# Mutating a minibinder against the hydroxyacylglutathione hydrolase GloC

Target, GloC from Acetobacteraceae: MKGWVVFMLQAQGMRLDVVPVTIARQNCSIFWEETTRTAVVIDPGGEVPHILEKIRQNDLKVEMILLTHGHFDHVGGAHDLREILSQKQREVVPVIGPAQADDFLLQGVEEQVKLFGAPDQNLKNVKVDRYLSGGEILEGAGRVFKVIIVTGHTPGHVAFFDEANKTLLAGDTLFAGTIGRTDFPYGNHDLLVREIKTKIFPLGDDIIVLPGHGRPTKIGIEKQSNPFLT

Starting binder, 81 residues: MDRKEEALKLFRKLAKQLKENGGSEEQIEEFEDYLKRFKKALKKGDLKYFAIASKAIGVVKDFESAKETIEEFREAVFPGI

Backbone model:
Amino acid sequence: MKGWVVFMLQAQGMRLDVVPVTIARQNCSIFWEETTRTAVVIDPGGEVPHILEKIRQNDLKVEMILLTHGHFDHVGGAHDLREILSQKQREVVPVIGPAQADDFLLQGVEEQVKLFGAPDQNLKNVKVDRYLSGGEILEGAGRVFKVIIVTGHTPGHVAFFDEANKTLLAGDTLFAGTIGRTDFPYGNHDLLVREIKTKIFPLGDDIIVLPGHGRPTKIGIEKQSNPFLT
Amino acid sequence: MDRKEEALKLFRKLAKQLKENGGSEEQIEEFEDYLKRFKKALKKGDLKYFAIASKAIGVVKDFESAKETIEEFREAVFPGI
């Protein structure tokens, strides 16, 4: 994570740790509030022991696990992480999201692992506790997230917008210099471009984009210079 | 250079590094077979190229001299899934 993003988040009382997971080096994000040490985990795609070690190092109480979409590298650790954390914390830690249209992917994690030849171990299908619709509000770890449906990469893709902290957890929609891939059978390039322009761009030029892969960016930077969107 | 062209360039670089850093004849032949199959799958848009790339990384994972190139190759192939 670039130092200026960490500095901006810390100045707003938010802590962020990113654990790259799986062969895809997907950015599993852990947002936490320093005073309470309550946390939200986003897209725990695998390497559950590494995620748990980060949780342990910071003495975190995880309140919820959020999923942006149903690809294996975002969801593959969610089943085990929920089970382990719920037992340790003696309360249910819910897995929330994505939209229901991604359920076939959530129930197909093991098939995805075979298709991609992923060497990652212990990735499992996940039955979520709650699917999401656009416009829902989620609260956890002192943060308020607005759920935004952003499709084209997968049919049920959602993003999580923390307006107060000017941060978007974008999953695999908008990246620094590129966009989510659309060459899978259920992908739709023109739809993804339209969804980014109509649902992400209006959030504001100053919004920090925390993507599922690669370095953080800002909406305003990508409006100006992203070759897929200009 | 697009991601597919960059991935193929890095795959060839790994093949060269394997040859130069003491890869066995068997490892070199296996890796060159993966390279041929990867190129074919890329041209066809066949998603098997992900699995081919993963197996190819497995052949070279223990060659310290290739570590940086392995990481660059992974970054060219897998992100954005």

The target site combined hydrophobic residues (I23, L115, F116, F175, F184), charged residues (R25, R181, D183) and several histidines. The starting binder laid helix 3 against F116, G117, R181 and F184, and helix 4 against the I23–R25 loop, while its C-terminal tail reached H71 and H213. All structures and outcomes here came from computational prediction, and none was measured in an experiment.

## Helix 3 and the target's F116

D33Y+K48R+F50H was predicted to bind better than the starting design and became the baseline. Binder F50 had packed against target F116, R181 and F184, whereas H50 kept the F116 contact and hydrogen-bonded to R181. R48 reached target L115, and position 33 stayed off the interface. Binder K4 also gained a salt bridge to D183, and binder R3 no longer sat near the like-charged R181. No single mutation could be credited.

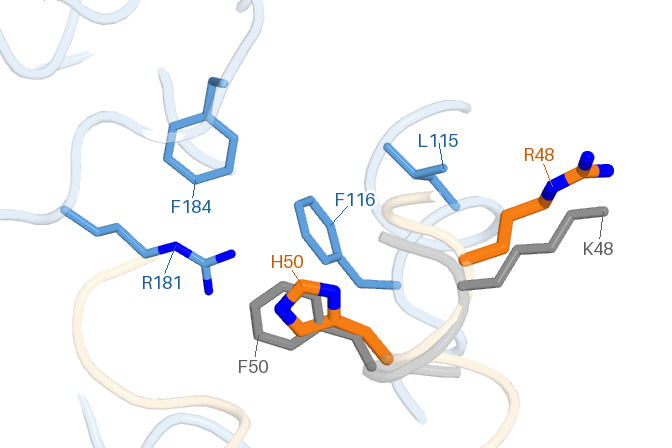
F50H and K48R beside target L115, F116, R181 and F184, with old side chains gray, new ones orange and target residues blue. Here and below, any dashes link polar atoms that lie close in one sampled model; some don't hold up in repeat predictions, and the text doesn't count them.

A51L scored below the baseline. Binder A51 had made a backbone-to-backbone hydrogen bond with target F116, which leucine lost while packing against G117. The larger side chain probably held the two backbones apart.

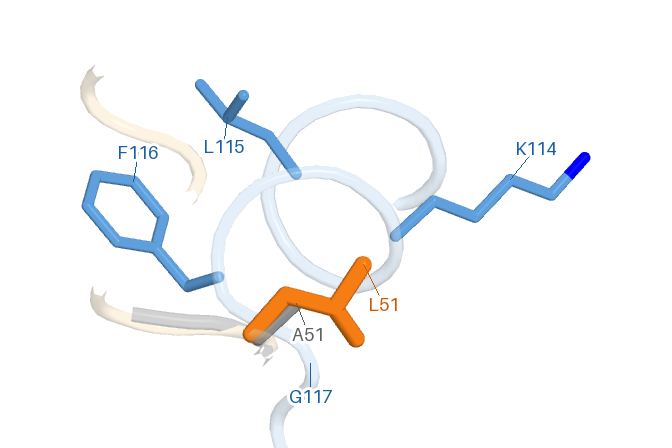
A51L beside target K114, L115, F116 and G117.

With L47I+A51S+E71K, the modelled interface deteriorated sharply, leaving no reliable binding pose. In the baseline, binder L47 rested on target L115, A51 bonded to F116, and E71 on helix 4 grazed R25. Lysine near that arginine may have been repelled, but any of the mutations could have contributed.

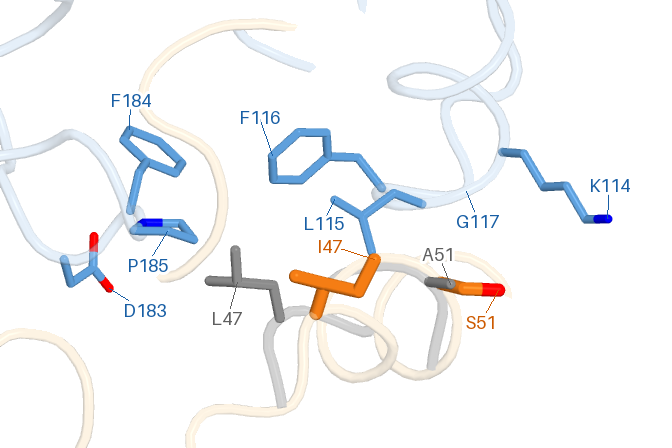
L47I and A51S, laid onto the earlier pose, near target L115, F116 and F184.

A51M+E71L also scored far below the baseline and could not be placed on the target with confidence. It put a long side chain where the backbones met at F116 and removed the negative charge near R25, two possible costs that could not be separated.

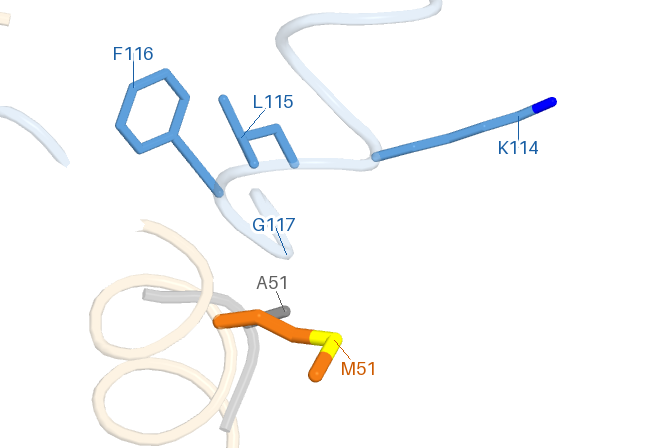
A51M beside target K114, L115, F116 and G117.

## Helix 2, and the target's arginines

E29K+A41L was predicted to bind better and became the baseline. Neither helix 2 position made steady contact with the target, before or after. The only contact change brought binder R3 back near target R181, a like-charge pairing, so the contacts did not explain the gain.

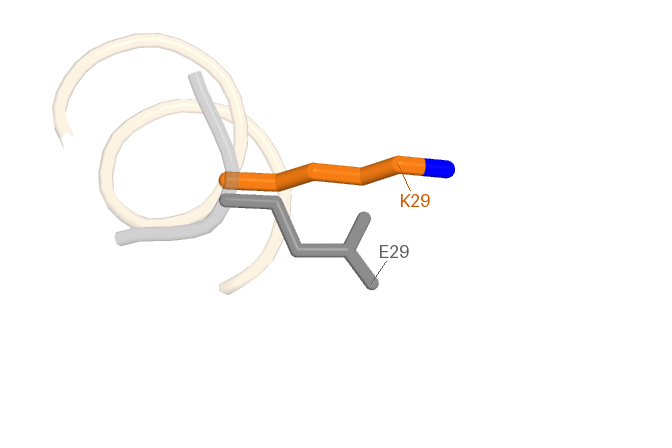
E29K, with no target residue close enough to be drawn.

E71Q was expected to hurt badly. Both side chains only brushed target R25, but binder R74 lost its packing on that arginine, while the tail's I81 gained a backbone hydrogen bond to H153. Glutamate may have offset the positive charges of R74 and R25, which neutral glutamine could not do.

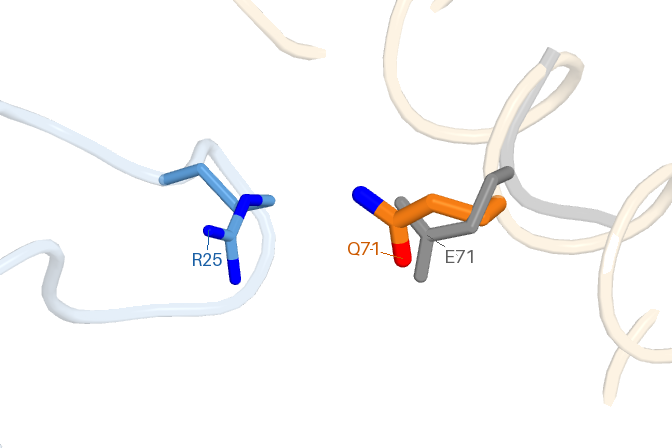
E71Q beside target R25.

H50Y was predicted to bind much worse. Tyrosine kept the F116 packing and a hydrogen bond to target R181, and added packing on R181 and F184. Binder Y49, V77 and G80 also gained hydrogen bonds. These extra contacts did not account for the loss, though the smaller histidine ring may simply have fitted better.

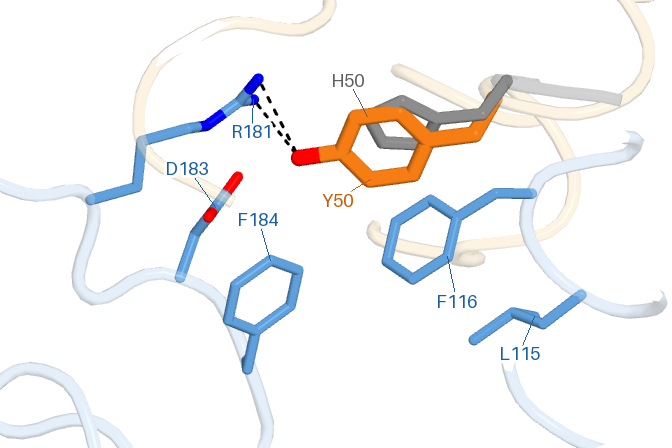
H50Y among target L115, F116, R181, D183 and F184.

## The tail and the target's D183

With P79F, the modelled interface improved greatly, and this design became the baseline. Proline in the binder's tail had touched only target H213, whereas phenylalanine packed against F175, T178, H213 and G214. The aromatic ring probably covered a partly hydrophobic patch beyond proline's reach. Binder I81 lost its packing on H71 but gained a backbone hydrogen bond to H153, and R3 again left R181.

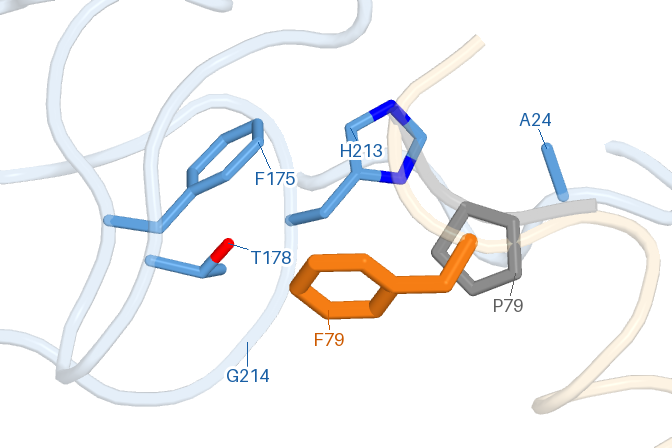
P79F beside target A24, F175, T178, H213 and G214.

K4R scored about the same as the baseline and was not kept. Lysine on binder helix 1 had formed a salt bridge with target D183, while arginine made no steady contact. That bridge therefore seemed to contribute little.

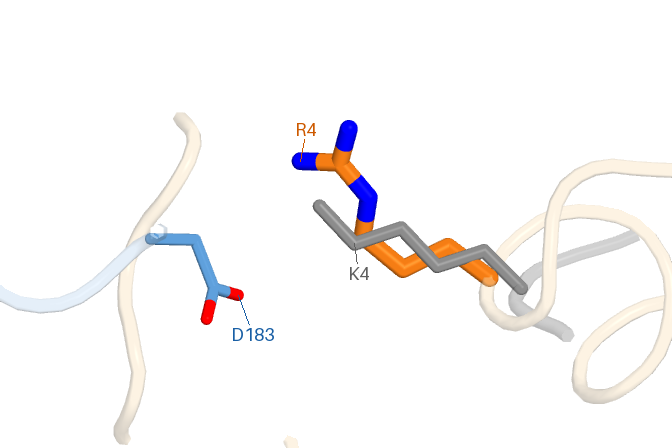
K4R beside target D183.

V77W+G80P was predicted to bind far worse, with no dependable pose. Binder V77 had lain at the edge of target R181, and G80 had skimmed H153, D172, F175, R181 and H213. Tryptophan may have been too bulky, or proline may have denied the tail a backbone shape that glycine allowed.

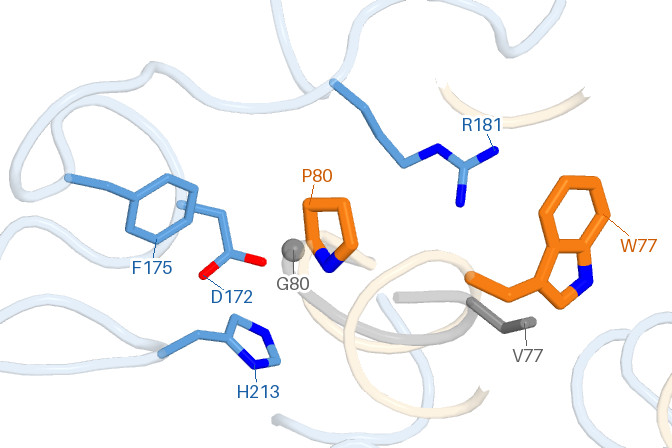
V77W and G80P near target D172, F175, R181 and H213.

## Helix 4 and the I23–R25 loop

Y49F+E71Q+R74Q scored below the baseline. Binder Q74 kept arginine's packing on target I23 and the hydrogen bond to its backbone, but lost both the packing and the like-charge pairing with R25. Q71 lost its faint contact with R25, and F49 the one Y49 had with D183. In the tail, I81 traded its hydrogen bond to H153 for one to H74 and regained packing on H71. The drop was milder than for E71Q alone, perhaps because Q74 needed no countercharge, although the baselines differed.

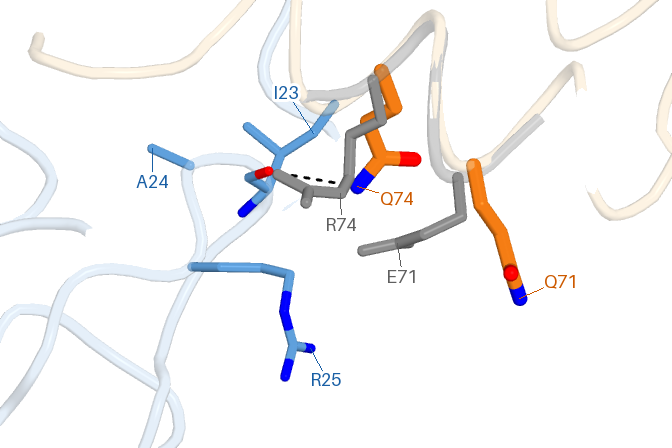
R74Q and E71Q beside target I23, A24 and R25.

F78M made the modelled interface deteriorate severely. Binder F78 had packed on target I23 and A24, whereas methionine left I23 for F116. Binder S54 gained a hydrogen bond to the F116 backbone, but I81 lost its bond to H71 and its packing on F72, and the K4 salt bridge disappeared. The rigid ring probably helped seat both helix 4 and the tail.

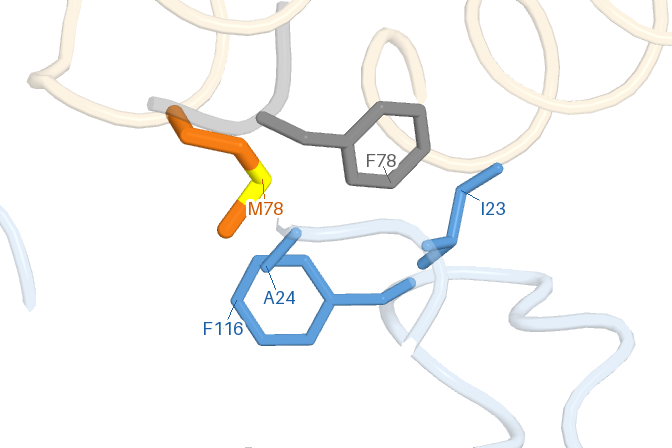
F78M among target I23, A24 and F116.

S54K+F78L+F79L was expected to hurt greatly, and no convincing pose emerged. It removed the binder's aromatic rings from the target's I23 and F175 patches, and put a long, charged side chain where serine had hydrogen-bonded to the G117 backbone. Losing the rings was a plausible cause, but lysine could have shared the blame.

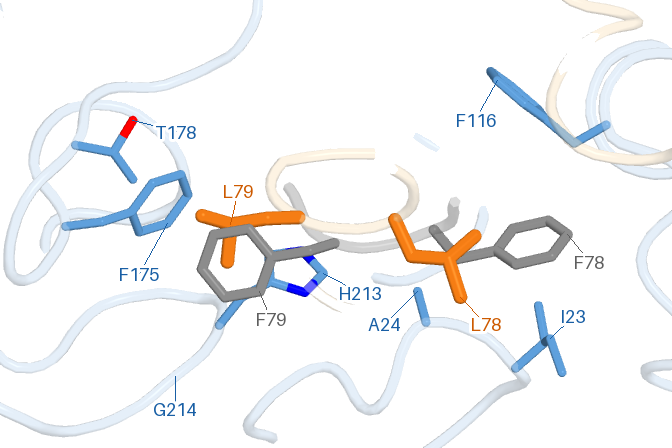
F78L and F79L near target I23, A24, F116, F175 and H213.

## Helix 3 and the target's L115, F184 and H213

H50F+S54N was predicted to bind worse. Binder N54 kept serine's contacts with target G117. F50 packed on F116, R181 and F184 but could not hydrogen-bond to R181, which bonded instead to the backbone of binder V77. The result fitted a preference for histidine at position 50, without ruling out a cost from asparagine.

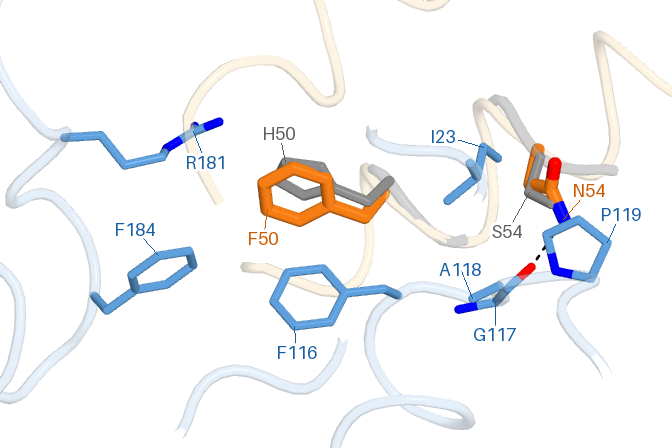
H50F and S54N near target F116, G117, R181 and F184.

R48K left the score essentially unchanged, and the baseline kept R48. Either side chain made only glancing contact with target L115, suggesting that this reversion mattered little at the interface's edge.

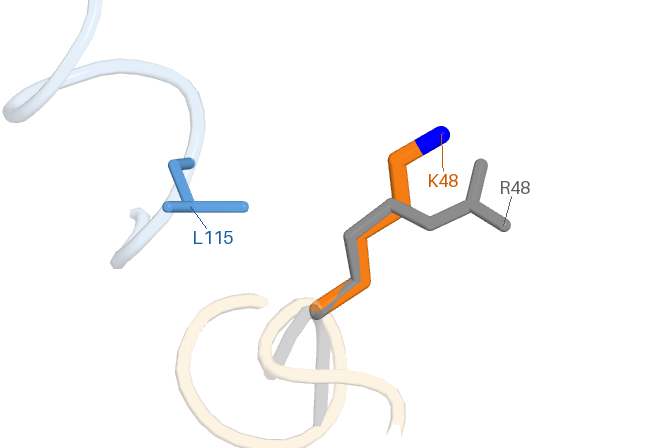
R48K beside target L115.

L47F+F79Y scored below the baseline. Binder F47 kept leucine's packing on target L115 and F184 and added D183. Y79 gained a hydrogen bond to the H213 backbone but lost G214, while binder S54 stopped packing on G117 and I81 regained packing on H71. Either the bulkier F47 or the added hydroxyl may have disturbed the fit.

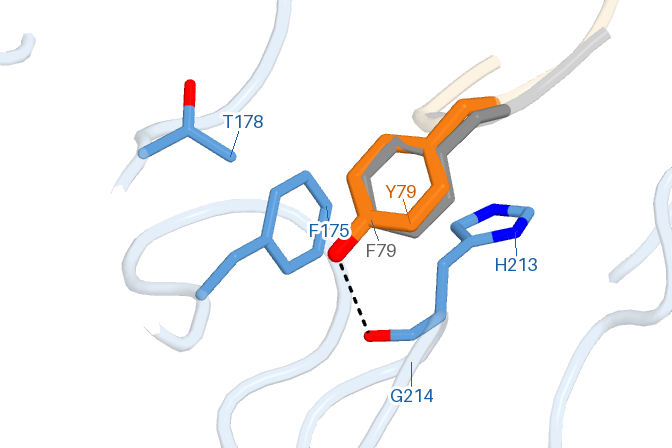
F79Y beside target F175, T178, H213 and G214.

## The resulting interface

The best design carried E29K+D33Y+A41L+K48R+F50H+P79F. It had a confidently modelled interface and was predicted to bind far better than the starting binder.

Final sequence: MDRKEEALKLFRKLAKQLKENGGSEEQIKEFEYYLKRFKKLLKKGDLRYHAIASKAIGVVKDFESAKETIEEFREAVFFGI

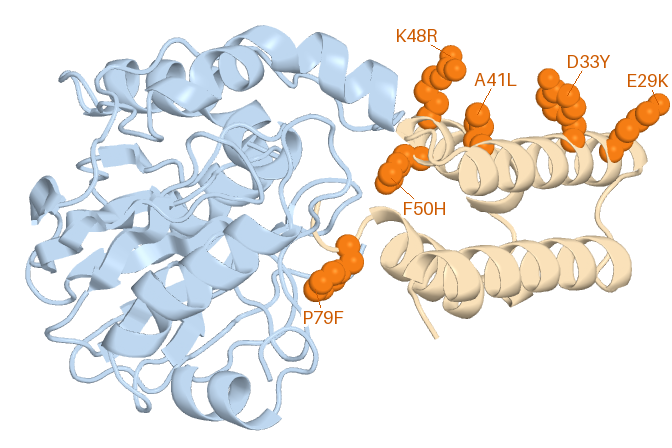
The final complex, with the target pale blue, the binder pale orange and side chains that differ from the start as orange spheres.

The predictions favored phenylalanine at binder position 78, against target I23 and A24, and at 79, against F175, T178, H213 and G214. On helix 3, they favored histidine at 50, packing on F116 and hydrogen-bonding to R181, and a small alanine at 51, letting the backbones meet. Glutamate was preferred at 71, near R25, despite its faint contact. L47, S54, R74 and I81 completed the main interface, though none was mutated alone. Lysine and arginine were interchangeable at 4 and 48.

The predictions argued against tyrosine at 50, bulk at 51, removing the charge at 71 and giving up the ring at 78. Enlarging V77 while stiffening G80 was also disfavored, and extra contacts alone did not ensure better predicted binding.